Scientist: The target is the omega subunit of DNA-directed RNA polymerase from an Armatimonadota bacterium: MSTRPPVCAETEGKRRNTYELVVLAAKRARQLREGAMCLVEPQPANPLTAALAEIAEGKIDSEYVQEVAEG

The starting binder is a nanobody: QVKLEESGGGLVQAGGSLRLSCAASERTSGTLTFAWFRQAPGAEREFVAVIILRSGRAYYADSVKGRFTISRDNAKVTVYLQMNNLKREDTAVYFCAVEVLNIYGGSRSYPPYWGQGTQVTVSS

Predicted structure:
């Protein structure tokens, strides 16, 4: 289980990070659809595109999205 | 309805400091975040900083990291933007915004409320 080569672990970590990015973007897109304040300008019309832009620009992370969801 | 009052703007020499304040007209239990945006003449509005009121976590645009600090008072009705080492590029109208969670009839929404803006002018 912990015996994977560094390359395999890095490759799996990259795949997991991509999966986590997709989940994060979907959660954020829902918040934006519900009217949450978008931190990129101009705001893309598509909520998923807007969420991805926020993440790509480093404006939000999973902690931000969780805190907004919990109220 | 939340009303925001901004203050602290003005004319300052490059390298100087200003502290902006944004006060909510009343305490609102649904208030989630306060943010600062700015808009220079002829430019699109730009995100500057945001603070999550409950946790105090803050997030910044790359252009201001290390120079600007967003903070909140203990009552969570006033938010500050401390701006240090100001540059000519920081000249803009600065807008405060607040994001409020509203749950009505089972529906969630996050209506943002905006201040009127305060001018910051950095002279060389």

Where does it sit?

Colleague: Across the target's helical residues Glu34, Glu63, Tyr64, Glu67 and Val68, and loop residues including Ala36, Met37 and Asp61. Numbering is sequential along each chain, with no antibody scheme. All structures and binding effects here are model predictions, not laboratory measurements. Each trial is compared with the parent, the best design so far.

Scientist: The first trial combines T31N and E99Q. In CDR1, Thr31 has no steady contact; in CDR3, Glu99 packs against target Ala36 and Met37 and hydrogen-bonds to the Met37 backbone. Which way does affinity shift?

Colleague: Sharply downward, in the prediction. Asn31 touches target Gly71 and Gln99 adds a bond to the target's Gly35 backbone, but the pose shifts, and binder Arg108 and Tyr110 lose hydrogen bonds. Those losses may outweigh the gains. The parent stays.

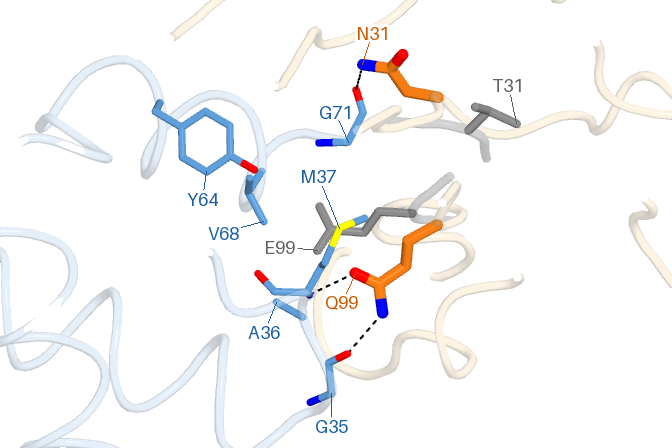
E99Q and T31N near target Gly35, Met37 and Gly71, with old side chains gray, new ones orange and target residues blue. Each close-up shows one of several predicted models, with close polar atoms joined by dashes; the discussion ignores those that don't recur across predictions.

Scientist: Next are I52E and Y59R in CDR2. Ile52 rests on target Tyr64 and Glu67; Tyr59 packs against and hydrogen-bonds to target Asp61 and Tyr64. Does binding go down?

Colleague: Yes, predicted binding falls steeply, and no reliable pose emerges. A carboxylate beside target Glu67 could be repelled, and losing the ring at 59 may compound that.

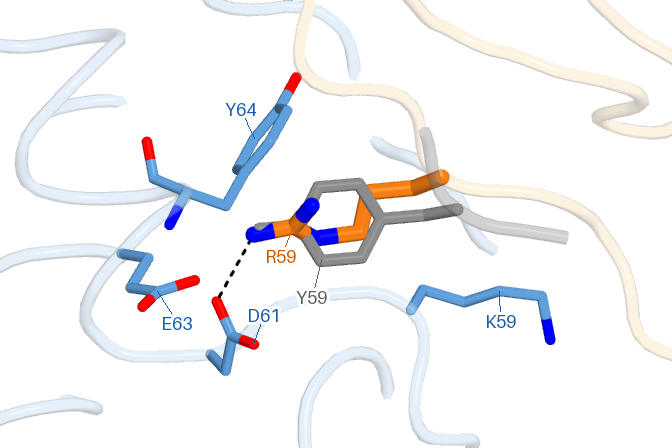
Y59R with target Asp61 and Tyr64.

Scientist: Would I regret ordering R57L with A97L? In CDR2, Arg57 forms a salt bridge with target Asp61 and touches Glu63; in CDR3, Ala97 grazes target Met37.

Colleague: Probably; modelled binding is far worse. The nanobody docks differently, with Leu57 brushing target Leu48 and Leu97 brushing target Tyr19. Either the lost charge or the added bulk could be responsible.

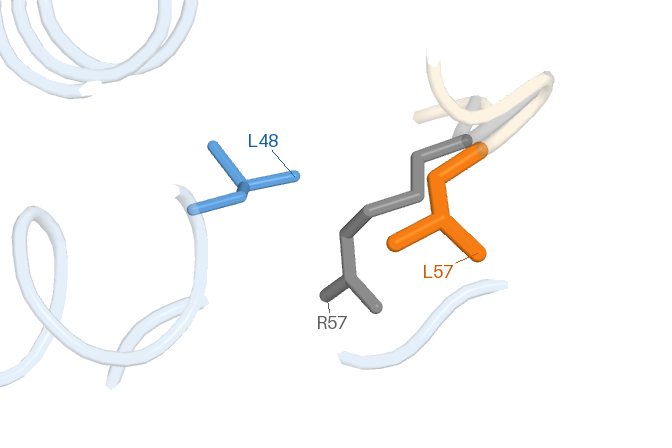
R57L near target Leu48, with the old binder laid onto the new pose.

Scientist: Now E99Q is paired with P111S in CDR3. Glu99 holds target Ala36 and Met37, while Pro111 has no steady contact. What direction do you predict?

Colleague: Upward; affinity likely rises, and this becomes the parent. Gln99 keeps the same contacts, Ser111 makes no steady ones, and binder Arg54 gains a bond to the target's Gly71 backbone. Shedding a negative charge near an acidic surface might help, as might a freer loop, but E99Q also featured in the first trial's drop, so neither substitution earns sole credit.

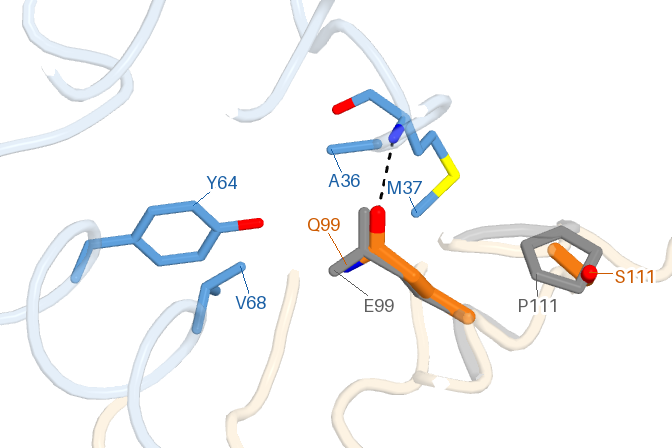
E99Q and P111S with target Ala36 and Met37.

Scientist: Take L32T and Y110K. In CDR1, Leu32 touches target Val68 and Gly71. Tyr110 in CDR3 now lies against target Gln31, Glu34, Gly35, Ala36 and Val68, bonding to the Glu34 and Val68 backbones. Is binding reduced?

Colleague: Yes, greatly, by prediction, and the model finds no dependable pose. Lysine presumably cannot cover the surface the ring does, though Thr32 may contribute.

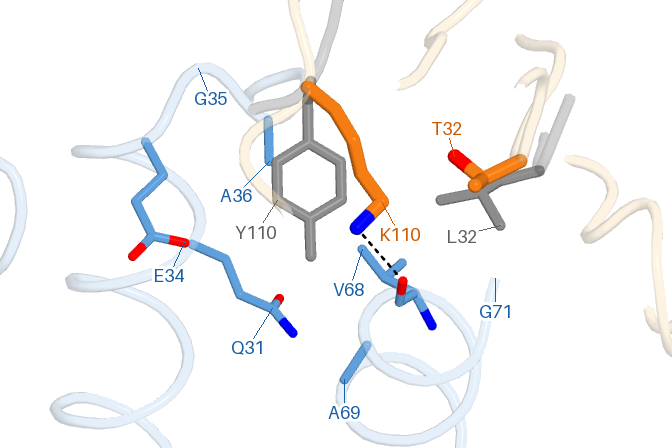
Y110K and L32T with target Glu34, Ala36, Val68 and Gly71.

Scientist: From the same Leu32 and Tyr110 contacts, would L32V with Y110N be an order to regret?

Colleague: Probably; expected binding is worse. Val32 retains both of leucine's contacts. Asn110 keeps the backbone bond to target Glu34 and touches Gly35 and Ala36, but loses Gln31 and Val68. That points toward the missing ring.

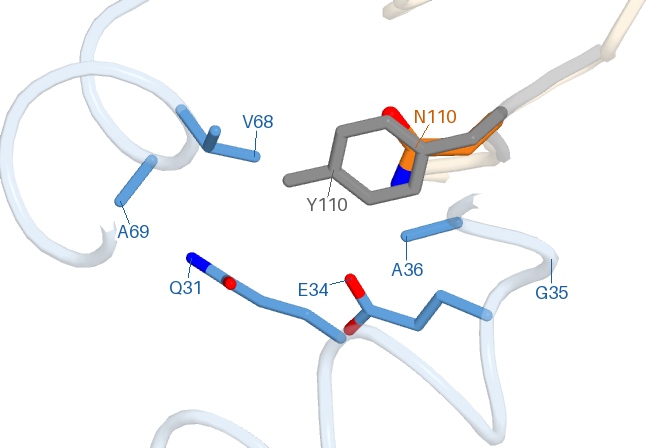
Y110N with target Gln31, Glu34, Ala36 and Val68.

Scientist: Y59L and Y110P replace both the tyrosine on target Asp61 and Tyr64 and the one spanning target Glu34 and Val68. Where does affinity move?

Colleague: Far downward, the model says. Leu59 keeps only its packing on target Tyr64, Pro110 has no steady contact, and the pose shifts. Leucine lacks a hydroxyl and proline a backbone NH, so both probably sacrifice hydrogen bonding along with aromatic surface.

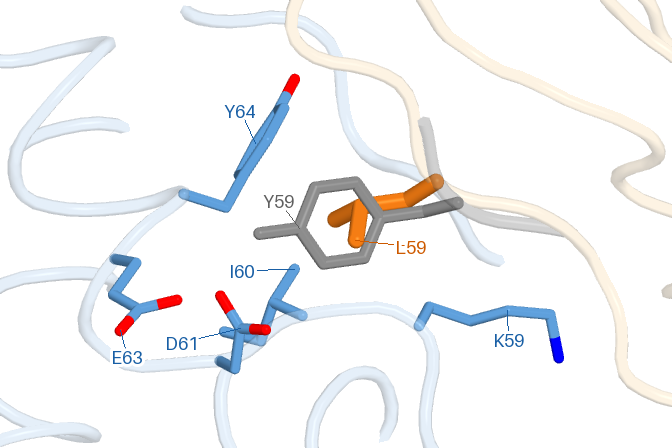
Y59L with target Asp61 and Tyr64.

Scientist: What about V50F and Y110D? Val50 in CDR2 touches target Tyr64, and Tyr110 covers the patch around target Glu34. Does binding fall?

Colleague: Yes, heavily in the prediction, with no trustworthy pose. Phenylalanine may crowd target Tyr64, while aspartate removes the ring and brings negative charge toward target Glu34.

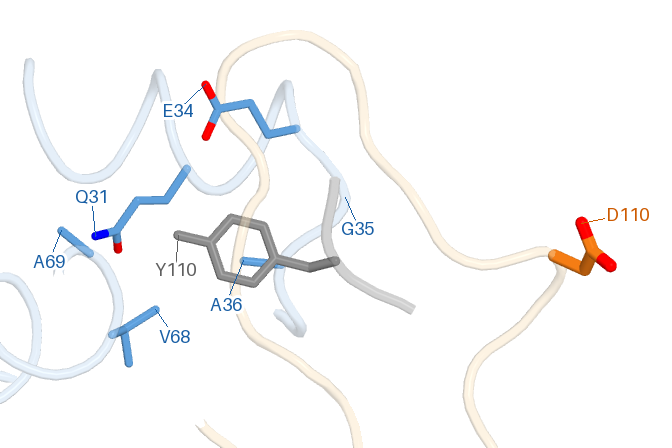
Y110D laid onto the parent's pose, near target Glu34 and Val68.

Scientist: Would I regret I52L with P112I? Ile52 sits on target Tyr64 and Glu67, and Pro112 in CDR3 just brushes target Gly35.

Colleague: No, predicted binding improves, and both are carried forward. Leu52 keeps the same partners, and Ile112 reaches target Met37. The backbones of binder Arg54 and Ser55 gain bonds to target Glu67, though binder Arg57 loses a salt bridge to it. Extra hydrophobic packing and a better-seated CDR2 could both contribute.

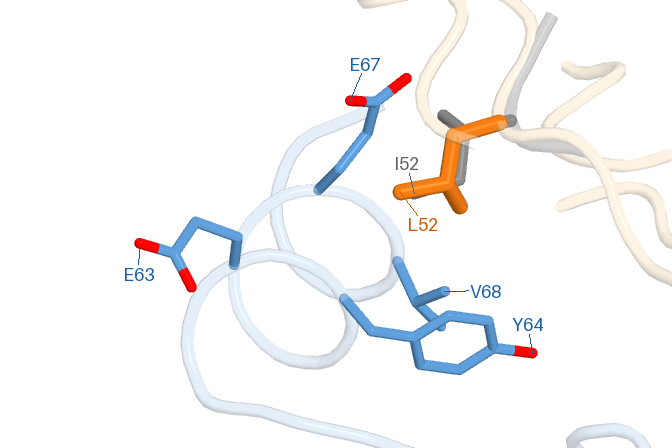
I52L with target Tyr64 and Glu67.

Scientist: Then come T33N and L101V. In CDR1, Thr33 grazes target Met37, Tyr64 and Val68; in CDR3, Leu101 grazes target Val68 and Ala69. Up or down?

Colleague: Neither; affinity is likely about unchanged, so the parent stays. Asn33 makes the same light contacts and Val101 brushes target Gly71. Such marginal contacts seem to tolerate modest changes.

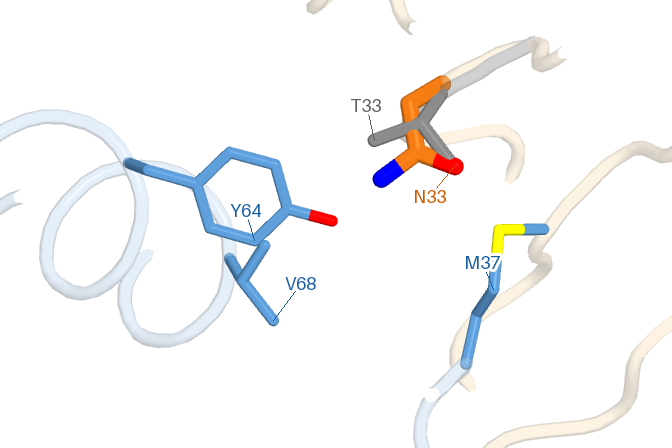
T33N with target Met37, Tyr64 and Val68.

Scientist: Consider S55W and S109P. Ser55 in CDR2 bonds to target Glu67 through side chain and backbone, while Ser109 in CDR3 lightly touches target Glu34. Does binding weaken?

Colleague: Yes, it is predicted to. Trp55 only grazes target Glu67. Pro109 packs against target Glu34, but binder Arg108 loses its salt bridge there. The added packing apparently fails to repay the lost polar contacts.

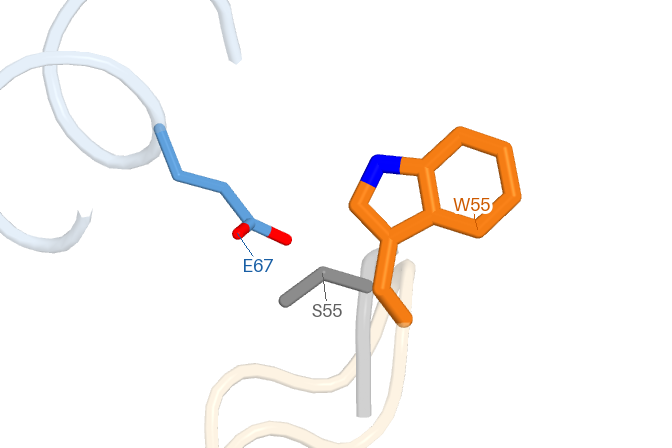
S55W with target Glu67.

Scientist: Would I regret L32Y with Y59D? Leu32 lies on target Val68 and Gly71, and Tyr59 on target Asp61 and Tyr64.

Colleague: Probably; computed binding is much worse. Tyr32 has no steady contact, and Asp59 merely brushes target Lys59. A short acid seems ill suited to bridging an acidic residue and an aromatic one.

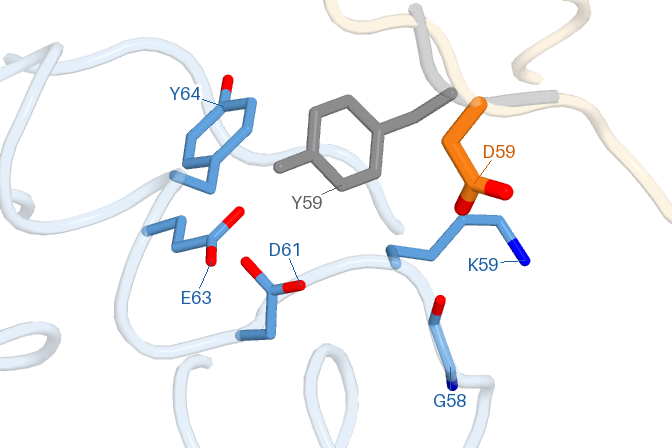
Y59D with target Lys59, Asp61 and Tyr64.

Scientist: Now L52R with Y59R. Leu52 contacts target Tyr64 and Glu67, and Tyr59 contacts target Asp61 and Tyr64. Which direction?

Colleague: Downward; affinity likely drops. Arg52 keeps its packing and forms a salt bridge with target Glu67, and Arg59 forms one with target Asp61. But position 59 loses target Tyr64, and binder Leu32 loses its contacts. Matching charges apparently does not replace a close fit.

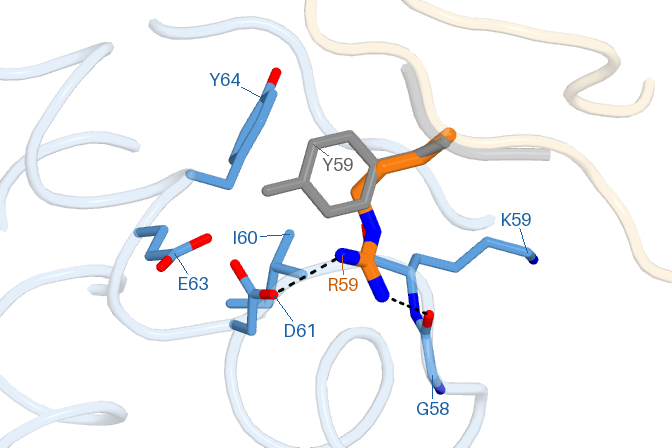
Y59R with target Asp61, Glu63 and Tyr64.

Scientist: Next is T31N with N102H in CDR3. Neither Thr31 nor Asn102 touches the target steadily. Does binding go down?

Colleague: No, the prediction goes up instead, making this the parent. Asn31 bonds to the backbones of target Glu67, Val68 and Glu70, plausibly capping the helix end, while binder Leu32 gives up its contacts. His102 has no steady contact, though an indirect effect remains possible. Asn31 made none of these bonds in the first trial, so its value seems to depend on the surrounding design.

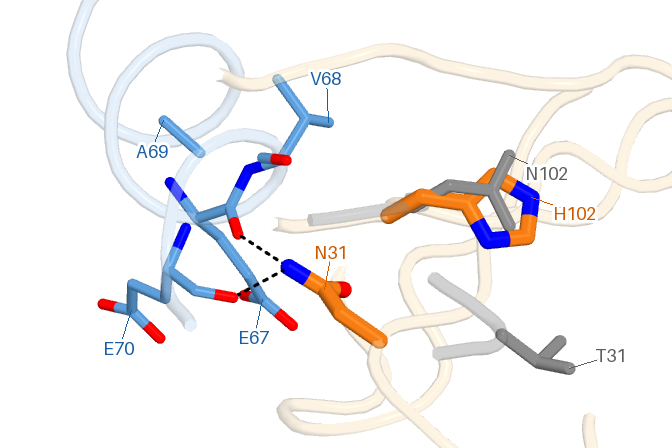
T31N and N102H with target Glu67, Val68 and Glu70.

Scientist: Is N31H with Y59T something I'd regret? Asn31 has those backbone bonds, and Tyr59 still holds target Asp61 and Tyr64.

Colleague: Probably; modelled binding worsens. His31 bonds to and touches target Gly71 instead, and Thr59 touches only target Lys59. Both positions lose their original partners, so either could explain it.

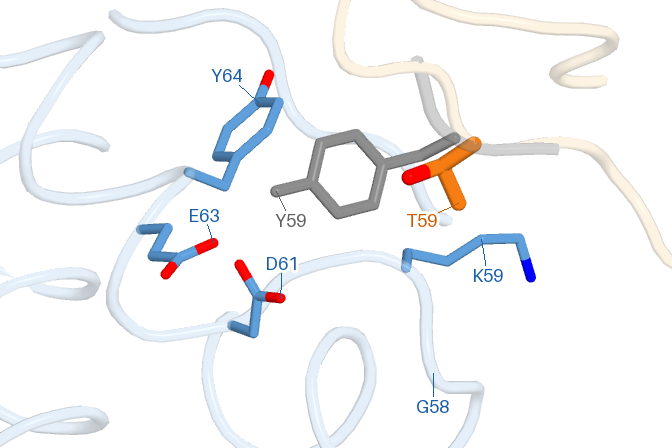
Y59T with target Lys59, Asp61 and Tyr64.

Scientist: Take L52Y and R54G in CDR2. Leu52 rests on target Tyr64 and Glu67. Arg54 bonds to target Glu67 and the Glu70 and Gly71 backbones, and forms a salt bridge with Glu70. How does affinity shift?

Colleague: Strongly downward, as predicted. Tyr52 touches target Glu67 and Gly71 but leaves Tyr64, Gly54 has no steady contact, and binder Asn31 loses its backbone bonds. The network around the helix end appears to unravel.

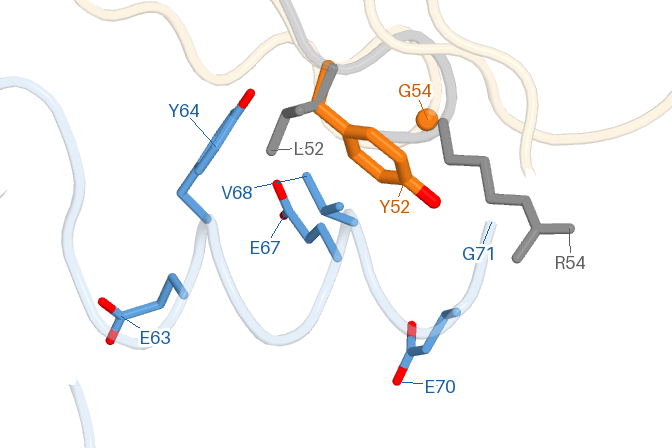
L52Y and R54G with target Tyr64, Glu67, Glu70 and Gly71.

Scientist: And L52Y with L101P? Leu52 has those same partners, and Leu101 now packs against target Ala69. Does binding drop?

Colleague: Yes, by a large predicted margin. Tyr52 keeps target Tyr64 and Glu67 and adds packing and a hydrogen bond at Val68, while Pro101 touches target Gly71. Yet binder Asn31 and Arg54 lose hydrogen bonds. Tyrosine's bulk may displace its neighbours, although neither trial tests it alone.

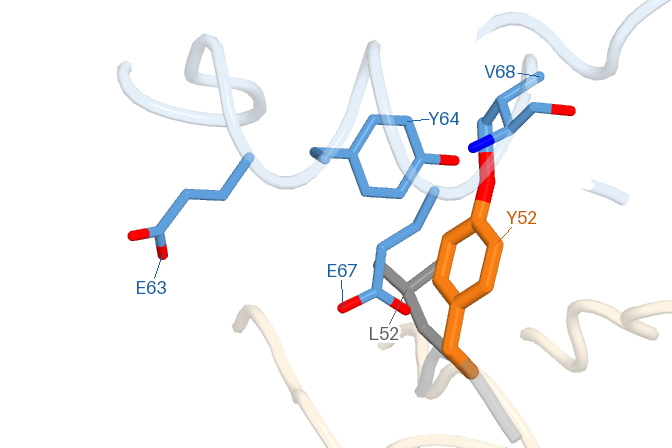
L52Y with target Tyr64, Glu67 and Val68.

Scientist: Would I regret N31V with Q99L? Asn31 bonds to the target backbone at Glu67, Val68 and Glu70; Gln99 touches target Ala36 and bonds to the Met37 backbone.

Colleague: Probably; predicted binding is weaker. Val31 has no steady contact. Leu99 packs against target Ala36, Met37 and Val68 but loses the hydrogen bond. Nonpolar side chains cannot satisfy those backbone groups, which likely explains the cost.

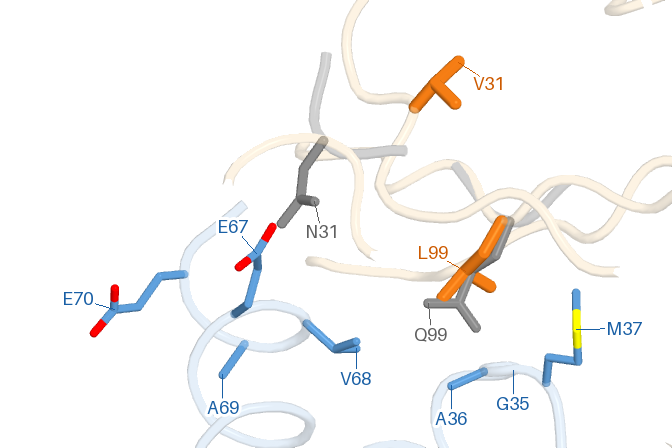
Q99L and N31V with target Ala36, Met37, Glu67, Val68 and Glu70.

Scientist: Which design comes out best overall?

Colleague: The parent carrying T31N, I52L, E99Q, N102H, P111S and P112I, which is predicted to bind far better than the start, with a confidently modelled interface: QVKLEESGGGLVQAGGSLRLSCAASERTSGNLTFAWFRQAPGAEREFVAVILLRSGRAYYADSVKGRFTISRDNAKVTVYLQMNNLKREDTAVYFCAVQVLHIYGGSRSYSIYWGQGTQVTVSS

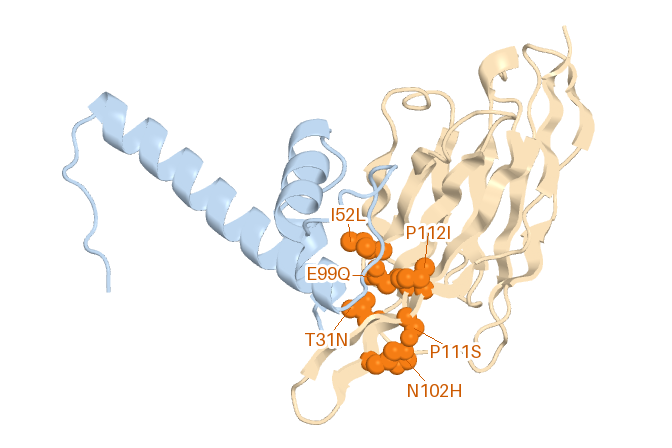
The final complex, target pale blue and binder pale orange, with side chains that differ from the start as orange spheres.

Scientist: So what does this target want from a binder?

Colleague: The predictions favor tyrosines at binder positions 59 and 110, one against target Asp61 and Tyr64, the other spanning target Gln31 to Val68 across the Glu34 to Ala36 stretch. Every trial replacing either fared worse, though always with a second substitution present.

Around target Glu67 to Gly71, they favor hydrogen bonding from binder Asn31, Arg54 and Ser55. Target Tyr64 suits modest aliphatic side chains such as binder Val50 and Leu52. Target Ala36 and Met37 suit a polar partner for the backbone, binder Gln99, beside a hydrophobic one, Ile112. The framework, never varied here, adds Phe37, Arg45 and Phe47 against the target's loops.

They disfavor acids at binder positions 52, 59 and 110, large rings at 50, 52 and 55, and giving up established hydrogen bonds for extra packing or a new salt bridge.